# Shaping a minibinder for a LytR/AlgR response regulator

An aspartate, set among arginines, a valine and aromatic side chains, marks the site considered here. It belongs to a LytR/AlgR family response regulator transcription factor from *Sphingobacterium thalpophilum*, and the sequence shown may be a single domain.

Target: MIRIGTPEAARPFSSARQAGYPGRIFLEKGGRLIKVNVPEITYLRADRDYTWIYTTDSSAYLSNHGIGVLSQRLDPDKFMRVHRSYMVNLEHVQELYRDVRRFYLLVSGEIEIGVGKQYVPMVRELIF

Starting binder, a helical design of 86 residues: PPSLDDLSDEEVEEMVAELIEEVYANFLGYAERRGIRDLDDASFEAFIRRIMRLYPDDYAGSDRAKQRVVAVYVRRFREVVAARGQ

Here is the predicted structure of the unmutated complex.
Amino acid sequence: MIRIGTPEAARPFSSARQAGYPGRIFLEKGGRLIKVNVPEITYLRADRDYTWIYTTDSSAYLSNHGIGVLSQRLDPDKFMRVHRSYMVNLEHVQELYRDVRRFYLLVSGEIEIGVGKQYVPMVRELIF
Amino acid sequence: PPSLDDLSDEEVEEMVAELIEEVYANFLGYAERRGIRDLDDASFEAFIRRIMRLYPDDYAGSDRAKQRVVAVYVRRFREVVAARGQ
Repeated sequence: MIRIGTPEAARPFSSARQAGYPGRIFLEKGGRLIKVNVPEITYLRADRDYTWIYTTDSSAYLSNHGIGVLSQRLDPDKFMRVHRSYMVNLEHVQELYRDVRRFYLLVSGEIEIGVGKQYVPMVRELIF
Repeated sequence: PPSLDDLSDEEVEEMVAELIEEVYANFLGYAERRGIRDLDDASFEAFIRRIMRLYPDDYAGSDRAKQRVVAVYVRRFREVVAARGQ
């Protein structure tokens, strides 16, 4: 079993990102570390102290980091916290719907994510 | 924000009365987008329960309290439908 632990052992495949956010990361699944293209991540869902990470192929990966920690390691121009339990990749949000006093997002054309009350002002700023 | 268990029957009625027209319009839009053809009580109830799942902070409470709110919404829905069917 190869140990993947340090930044020097986990150097990015590409260094094209100037903001210091990786374009590819390793996520655990089935006892293996799987390389995932960050642009293919669609949304994240908090589960107690863990976070589920979903991708375009409907795969799910479980991270030992909480969603607040992960939010700091993902590009804020691309990923937005919309609920205390959800963060979305805005590149995969095609539609934003109004509900009574609220919004919900349609992620990848199928997953509905309600915008938490304290996140409504931030999401409203996306509407011109 | 109060739990639904903290609302009197009158407060639930007033809440639904304030919101029913907008909720009904949102239901019609949702049904059109999802291809739901039968706009009956069951479809409307499912829509209300979906709203409660999407916005749990607005609809915090026991299952009993949630059911009370659903029942009032379904009753008002019947009234709205009846008014428009004539």

None of these binders has been made or assayed, so all structures and outcomes are predictions. Each step applies one or more swaps to the working design, the best binder so far, and is compared with it.

## Step 1: L19Y/E22F/D58I

In the binder, Leu19 and Glu22 of helix 1 rest on target Val100, while loop residue Asp58 forms salt bridges with target Arg102 and Lys117. What does L19Y/E22F/D58I do?

Result: The variant ranks worse and is dropped. It cannot be placed reliably on the target. Lost charge pairing or crowding around Val100 could be responsible.

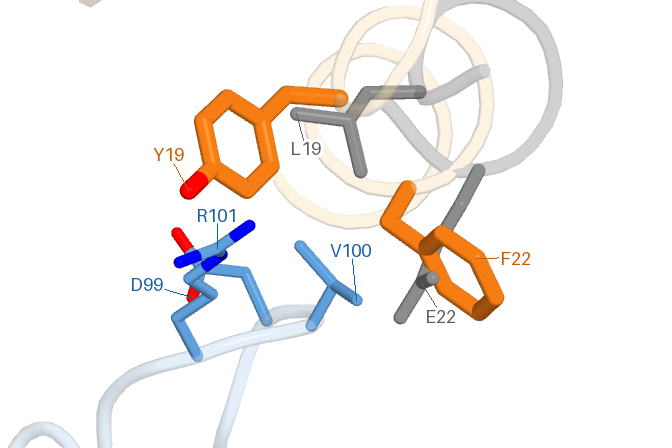
E22F and L19Y near target Asp99, Val100 and Arg101, with old side chains gray, new ones orange and target residues blue. These views use one predicted model apiece and draw its polar contacts as dashes; only those that persist from model to model count as bonds in the text.

## Step 2: V23Y/N26V/D57E

Binder Val23 and Asn26, in helix 1, only graze the target around Val100, and loop residue Asp57 has no steady partner. How does V23Y/N26V/D57E fare?

Result: Predicted affinity increases, and all three swaps are kept. Tyr23 packs against target Val100, Val26 still only grazes, and Glu57 pairs with target Arg102. Binder Leu54 gains target Gly114 as binder Leu19 leaves Val100. Longer reach at 23 and 57 may help, though neither swap is isolated.

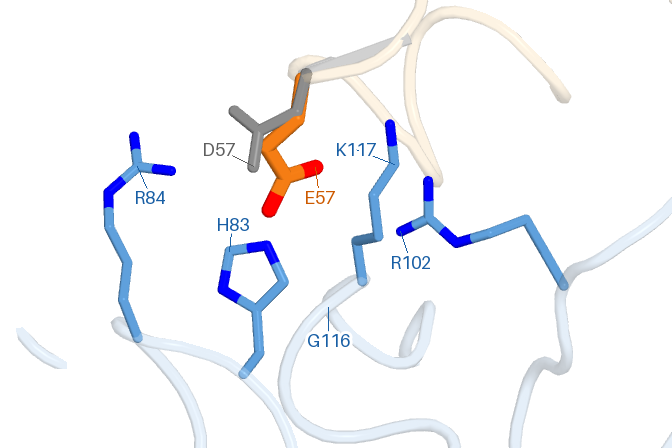
D57E beside target His83, Arg102 and Lys117.

## Step 3: E22D/R33A/Y55F

On binder helix 1, Glu22 touches target Val100, while Arg33 lies against target Tyr97 and hydrogen-bonds to Tyr104. Binder Tyr55, in a loop, nestles among target Asp99, Arg102, Phe103 and Gly114, hydrogen-bonding to Asp99 and the Phe103 backbone. What follows from E22D/R33A/Y55F?

Result: The calculation strongly disfavors it and finds no dependable binding mode. Stripping hydrogen-bonding groups from both Arg33 and Tyr55 is a plausible cause.

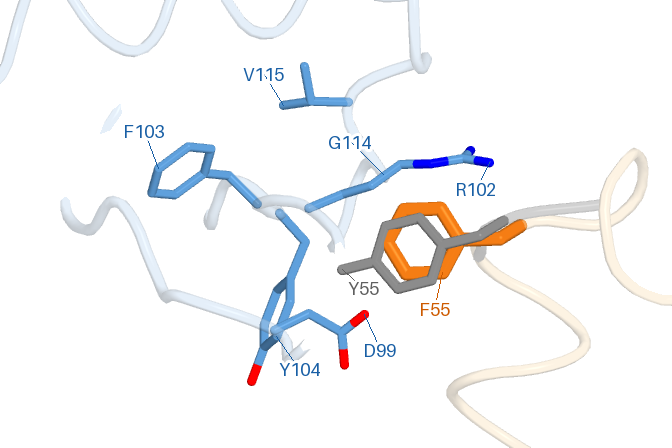
Y55F among target Asp99, Arg102, Phe103 and Gly114.

## Step 4: R33F/L54Q/E57Q

Binder Arg33 meets target Tyr97 and Tyr104, Leu54 of helix 2 covers target Tyr104, Glu112 and Gly114, and Glu57 pairs with target Arg102. Where does R33F/L54Q/E57Q rank?

Result: It ranks far worse, and the modelled complex is uncertain. The swaps remove a hydrogen-bond donor, make a hydrophobic contact polar and neutralize a salt-bridge partner, any of which might matter.

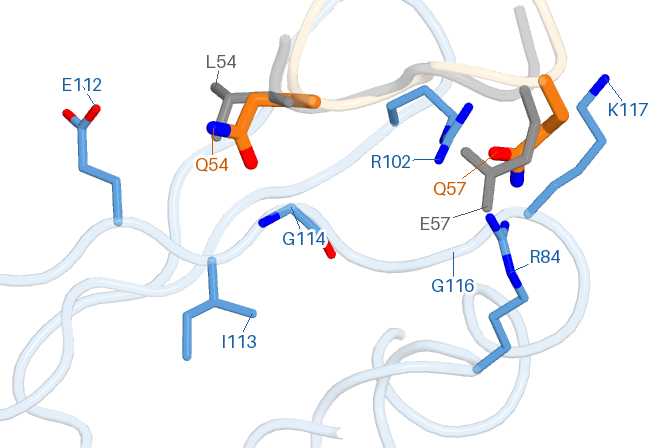
L54Q and E57Q, laid onto the earlier design's pose, near target Arg102, Glu112 and Gly114.

## Step 5: E22D/R50H/Y55F

Arg50, on binder helix 2, packs against and hydrogen-bonds to target Tyr104, and forms a salt bridge with Glu112. Binder Glu22 touches target Val100, and binder Tyr55 bonds to target Asp99 and Phe103. What about E22D/R50H/Y55F?

Result: Predicted affinity decreases sharply, with no trustworthy placement. E22D and Y55F also appear in step 3, which makes them suspects without clearing R50H.

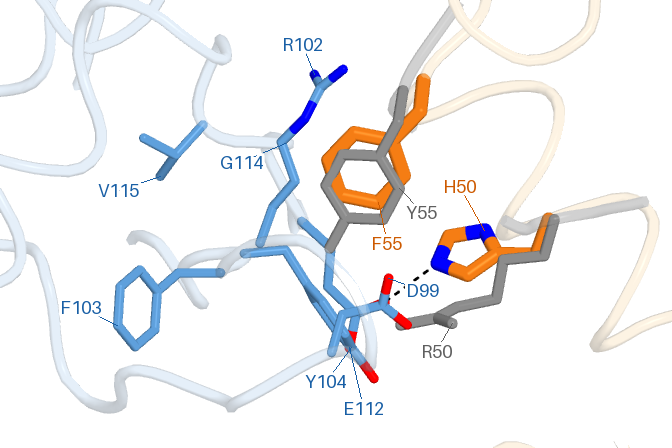
Y55F and R50H with target Asp99, Phe103, Tyr104 and Glu112.

## Step 6: Y55R

Binder Tyr55 both packs on target Asp99 and hydrogen-bonds to it. What happens when Y55R puts a positive charge there?

Result: The variant is predicted to bind much more weakly, and its position is unresolved. A complementary charge apparently cannot replace the ring and hydroxyl, perhaps partly because target Arg102 is also close.

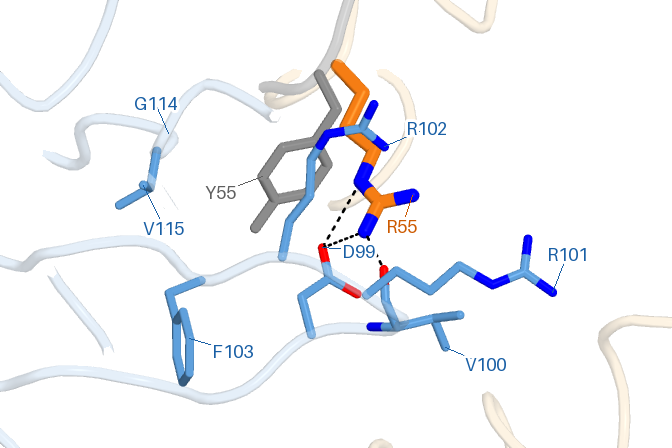
Y55R near target Asp99, Arg102 and Phe103.

## Step 7: L54I/Y55A

Binder Leu54 lies on target Tyr104, Glu112 and Gly114, next to where Tyr55 meets target Asp99 and Phe103. How does L54I/Y55A compare?

Result: It ranks far worse and yields no reliable complex. Alanine probably leaves the tyrosine's space empty, although isoleucine's different branching could contribute.

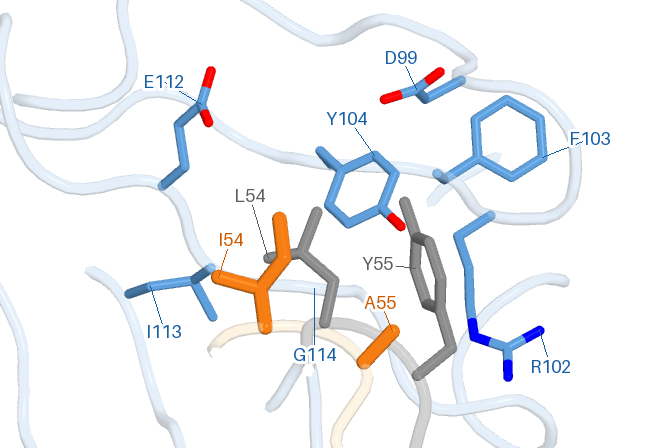
Y55A and L54I with target Asp99, Phe103, Tyr104 and Glu112.

## Step 8: L54F/Y55E/E57P

Binder Leu54, Tyr55 and Glu57 have partners that include target Tyr104, Asp99 and Arg102, respectively. What is the effect of L54F/Y55E/E57P?

Result: This combination is heavily disfavored by the calculation, which cannot settle on a pose. Glutamate may repel Asp99, phenylalanine may crowd its neighbors, and proline gives up a charge while possibly distorting the loop. The working design is still that of step 2.

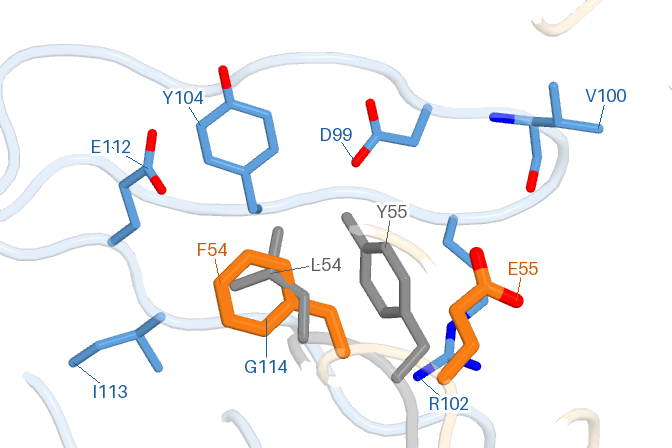
Y55E and L54F, laid onto the earlier design's pose, near target Asp99, Tyr104 and Glu112.

## Step 9: I51R

Ile51, on binder helix 2, rests against target Asp99. What does I51R do?

Result: The variant is predicted to bind more tightly and becomes the working design. Arg51 forms a salt bridge with Asp99, whose carboxylate is likely better served by a positive partner than by a hydrocarbon.

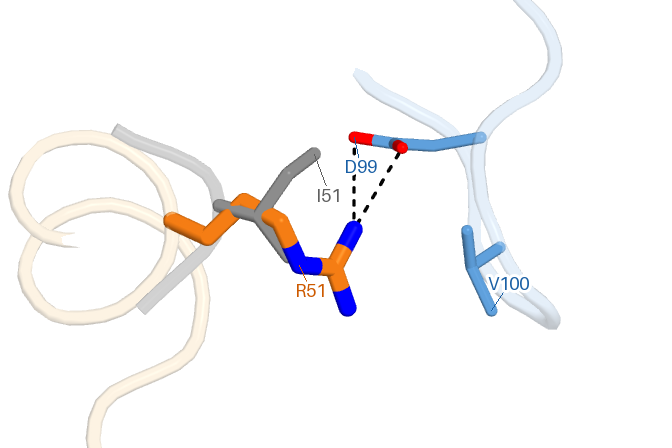
I51R beside target Asp99 and Val100.

## Step 10: M15L

Met15, in binder helix 1, has no lasting contact with the target. How does M15L fare?

Result: The ranking is about the same, so Met15 stays. Leucine makes no steady contact either, as might be expected of a conservative swap outside the interface.

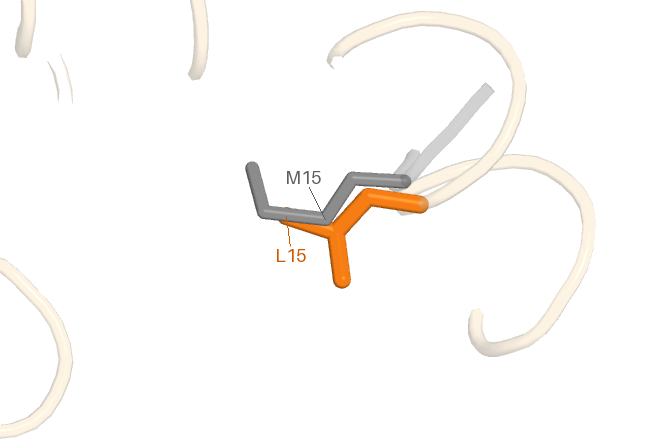
M15L, with no target residue close enough to draw.

## Step 11: Y55F

Binder Tyr55 hydrogen-bonds to target Asp99 and the Phe103 backbone, and packs against Asp99, Arg102 and Gly114. What does Y55F do by itself?

Result: Predicted affinity decreases, and tyrosine is retained. Phe55 still packs among those residues but makes neither hydrogen bond. Binder Arg50 gains a salt bridge to target Asp99, and binder Glu57 leans on target Arg102, but these apparently do not make up for the hydroxyl.

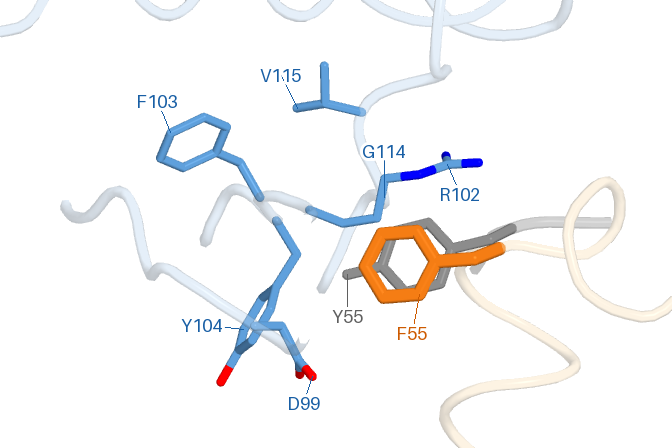
Y55F surrounded by target Asp99, Arg102, Phe103 and Gly114.

## Step 12: V70I

Val70 sits in binder helix 3, without a steady target partner. Where does V70I rank?

Result: It ranks better and is carried forward. Ile70 also stays off the target, so contacts do not explain the gain. Fuller packing within the binder is one possibility.

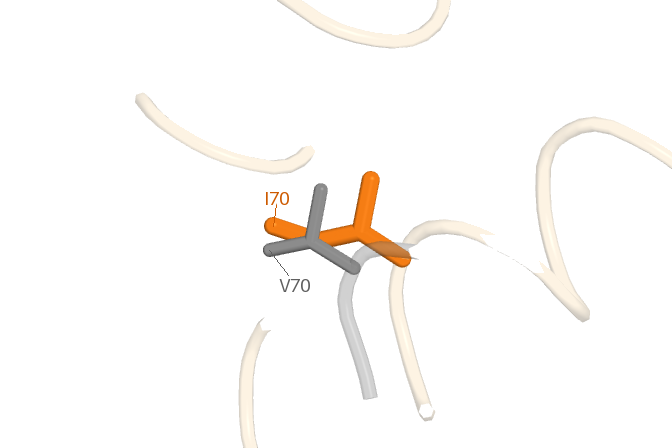
V70I, with no target residue within drawing range.

## Step 13: R50M/V80Y

Binder Arg50 packs on and hydrogen-bonds to target Tyr104 and pairs with Glu112, while Val80 in binder helix 3 makes no regular target contact. What comes of R50M/V80Y?

Result: The calculation favors the pair, and both join the working design. Met50 keeps only the packing on Tyr104, and Tyr80 finds no target partner. Binder Arg51 now packs on target Asp99, but it and binder Val26 lose their packing on target Val100, and binder Glu57 loses a hydrogen bond to the target's Lys117 backbone. The polar bonds of Arg50 seem dispensable, though the gain cannot be assigned to either swap.

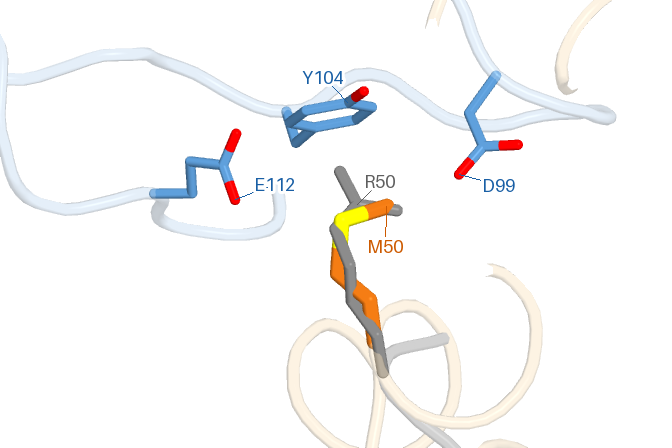
R50M near target Asp99, Tyr104 and Glu112.

## Step 14: A65S

Ala65, in binder helix 3, has no consistent target contact. What does adding a hydroxyl through A65S do?

Result: Predicted affinity is essentially unchanged, and the swap is not kept. Ser65 likewise stays clear of the target, which may be why it matters little.

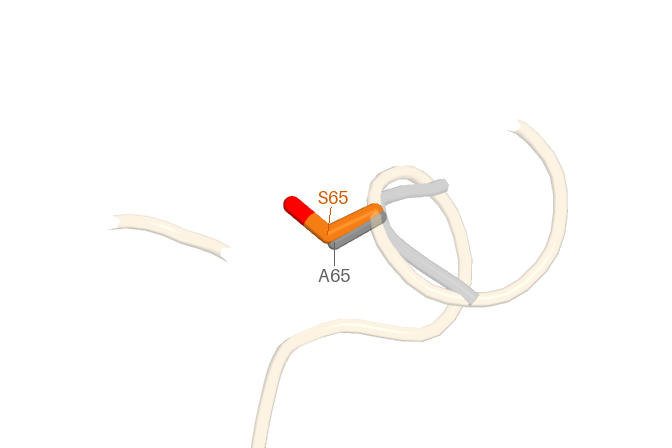
A65S, with no target residue near enough to show.

## Step 15: Y30I

Tyr30, on binder helix 1, only brushes target Tyr104. How does Y30I compare?

Result: The variant ranks far worse and is discarded. Ile30 still brushes Tyr104, but binder Val26 and Arg51 both lose their packing on target Asp99. The tyrosine may therefore act indirectly, holding other interface residues in position.

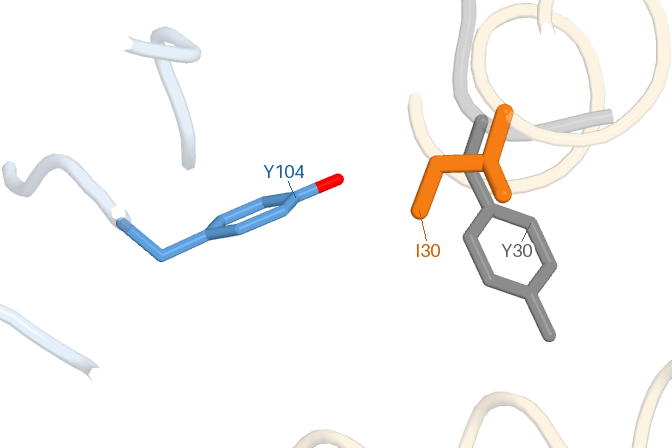
Y30I beside target Tyr104.

## Step 16: E13A/M15L

Neither Glu13 nor Met15 of binder helix 1 touches the target steadily. What is the effect of E13A/M15L?

Result: It ranks about level with the working design, which stays as it is. Neither new residue gains a steady contact, and both positions appear to tolerate these swaps.

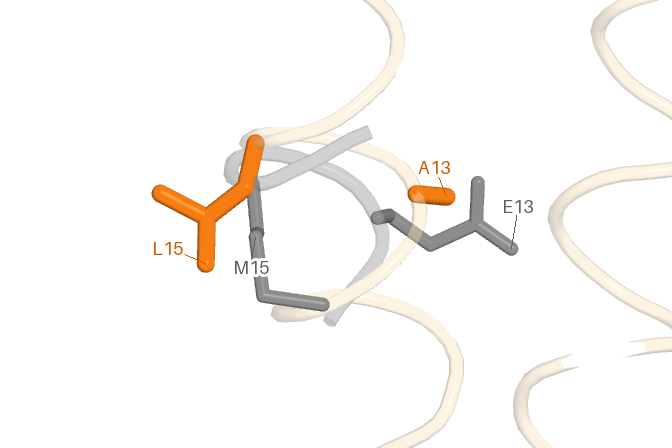
E13A and M15L, with no target residue close enough to appear.

## Step 17: E57Y

Binder Glu57 now hydrogen-bonds to target His83 as well as pairing with target Arg102. What happens with E57Y?

Result: Much weaker binding is predicted, with no convincing pose, so Glu57 stays. A bulky, neutral ring cannot form the salt bridge and may fit poorly here.

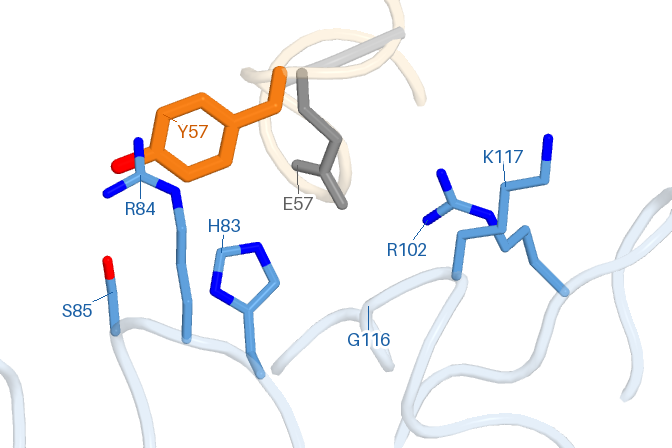
E57Y, laid onto the earlier design's pose, near target His83, Arg102 and Lys117.

## Step 18: D5E/E13A/A17G

Binder Asp5, in a loop, and Glu13 and Ala17, in helix 1, all lack steady target contacts. Where does D5E/E13A/A17G rank?

Result: It ranks better, and all three swaps are adopted. None engages the target, although binder Val26 regains its packing on target Val100. The contacts offer no direct explanation, and no single swap can be credited.

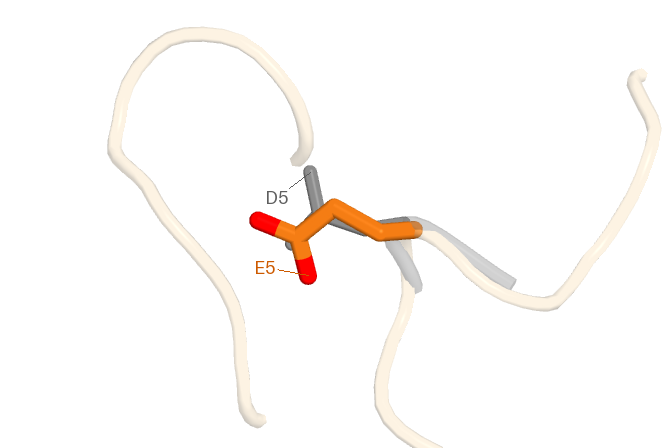
D5E, with no target residue near enough to draw.

## Step 19: R51Q

Binder Arg51 packs against target Asp99, forms a salt bridge with it and hydrogen-bonds to the backbone of target Val100. How does R51Q fare?

Result: The variant is predicted to bind more weakly, so arginine remains. Gln51 makes only a hydrogen bond to Asp99, while binder Glu57 gains packing on target His83. With step 9, this suggests that arginine's charge and reach serve better than a neutral side chain, polar or not.

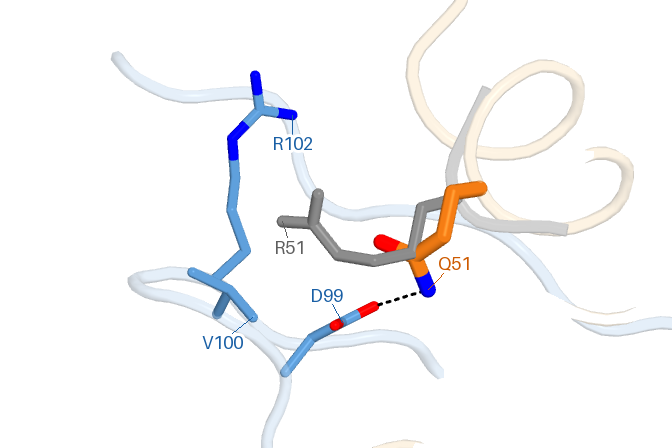
R51Q with target Asp99, Val100 and Arg102.

## The final design

The best design is that of step 18, carrying D5E/E13A/A17G/V23Y/N26V/R50M/I51R/D57E/V70I/V80Y. It ranks far better than the start, and its interface is predicted with confidence.

Final binder: PPSLEDLSDEEVAEMVGELIEEYYAVFLGYAERRGIRDLDDASFEAFIRMRMRLYPEDYAGSDRAKQRVIAVYVRRFREYVAARGQ

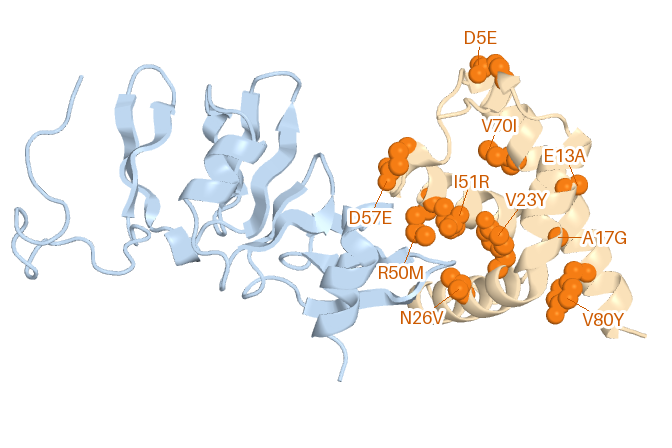
The final complex, with the target pale blue, the binder pale orange and side chains that differ from the start as orange spheres.

## What this target wants from a binder

The predictions favor two partners for target Asp99: an arginine at binder position 51 for the salt bridge, and a tyrosine at 55 for ring packing and hydrogen bonds. They also favor glutamate at 57, which reaches target His83 and joins binder Asp58 in pairing with target Arg102.

Packing surrounds these polar contacts. Binder Glu22, Tyr23 and Val26 cover target Val100, Met50 lies on target Tyr104, and Leu54 spans target Tyr104 and Glu112 to Gly114. Binder Arg33 meets target Tyr97 and Tyr104, and binder Arg34 pairs with target Glu112. None of these positions is varied alone, so their individual needs are less certain.

The calculation disfavors replacing binder Tyr55, even with phenylalanine, putting isoleucine or glutamine at 51, or trading Glu57 for tyrosine. It also favors keeping Tyr30 and placing isoleucine at 70, so residues with little or no target contact should not be assumed free to change.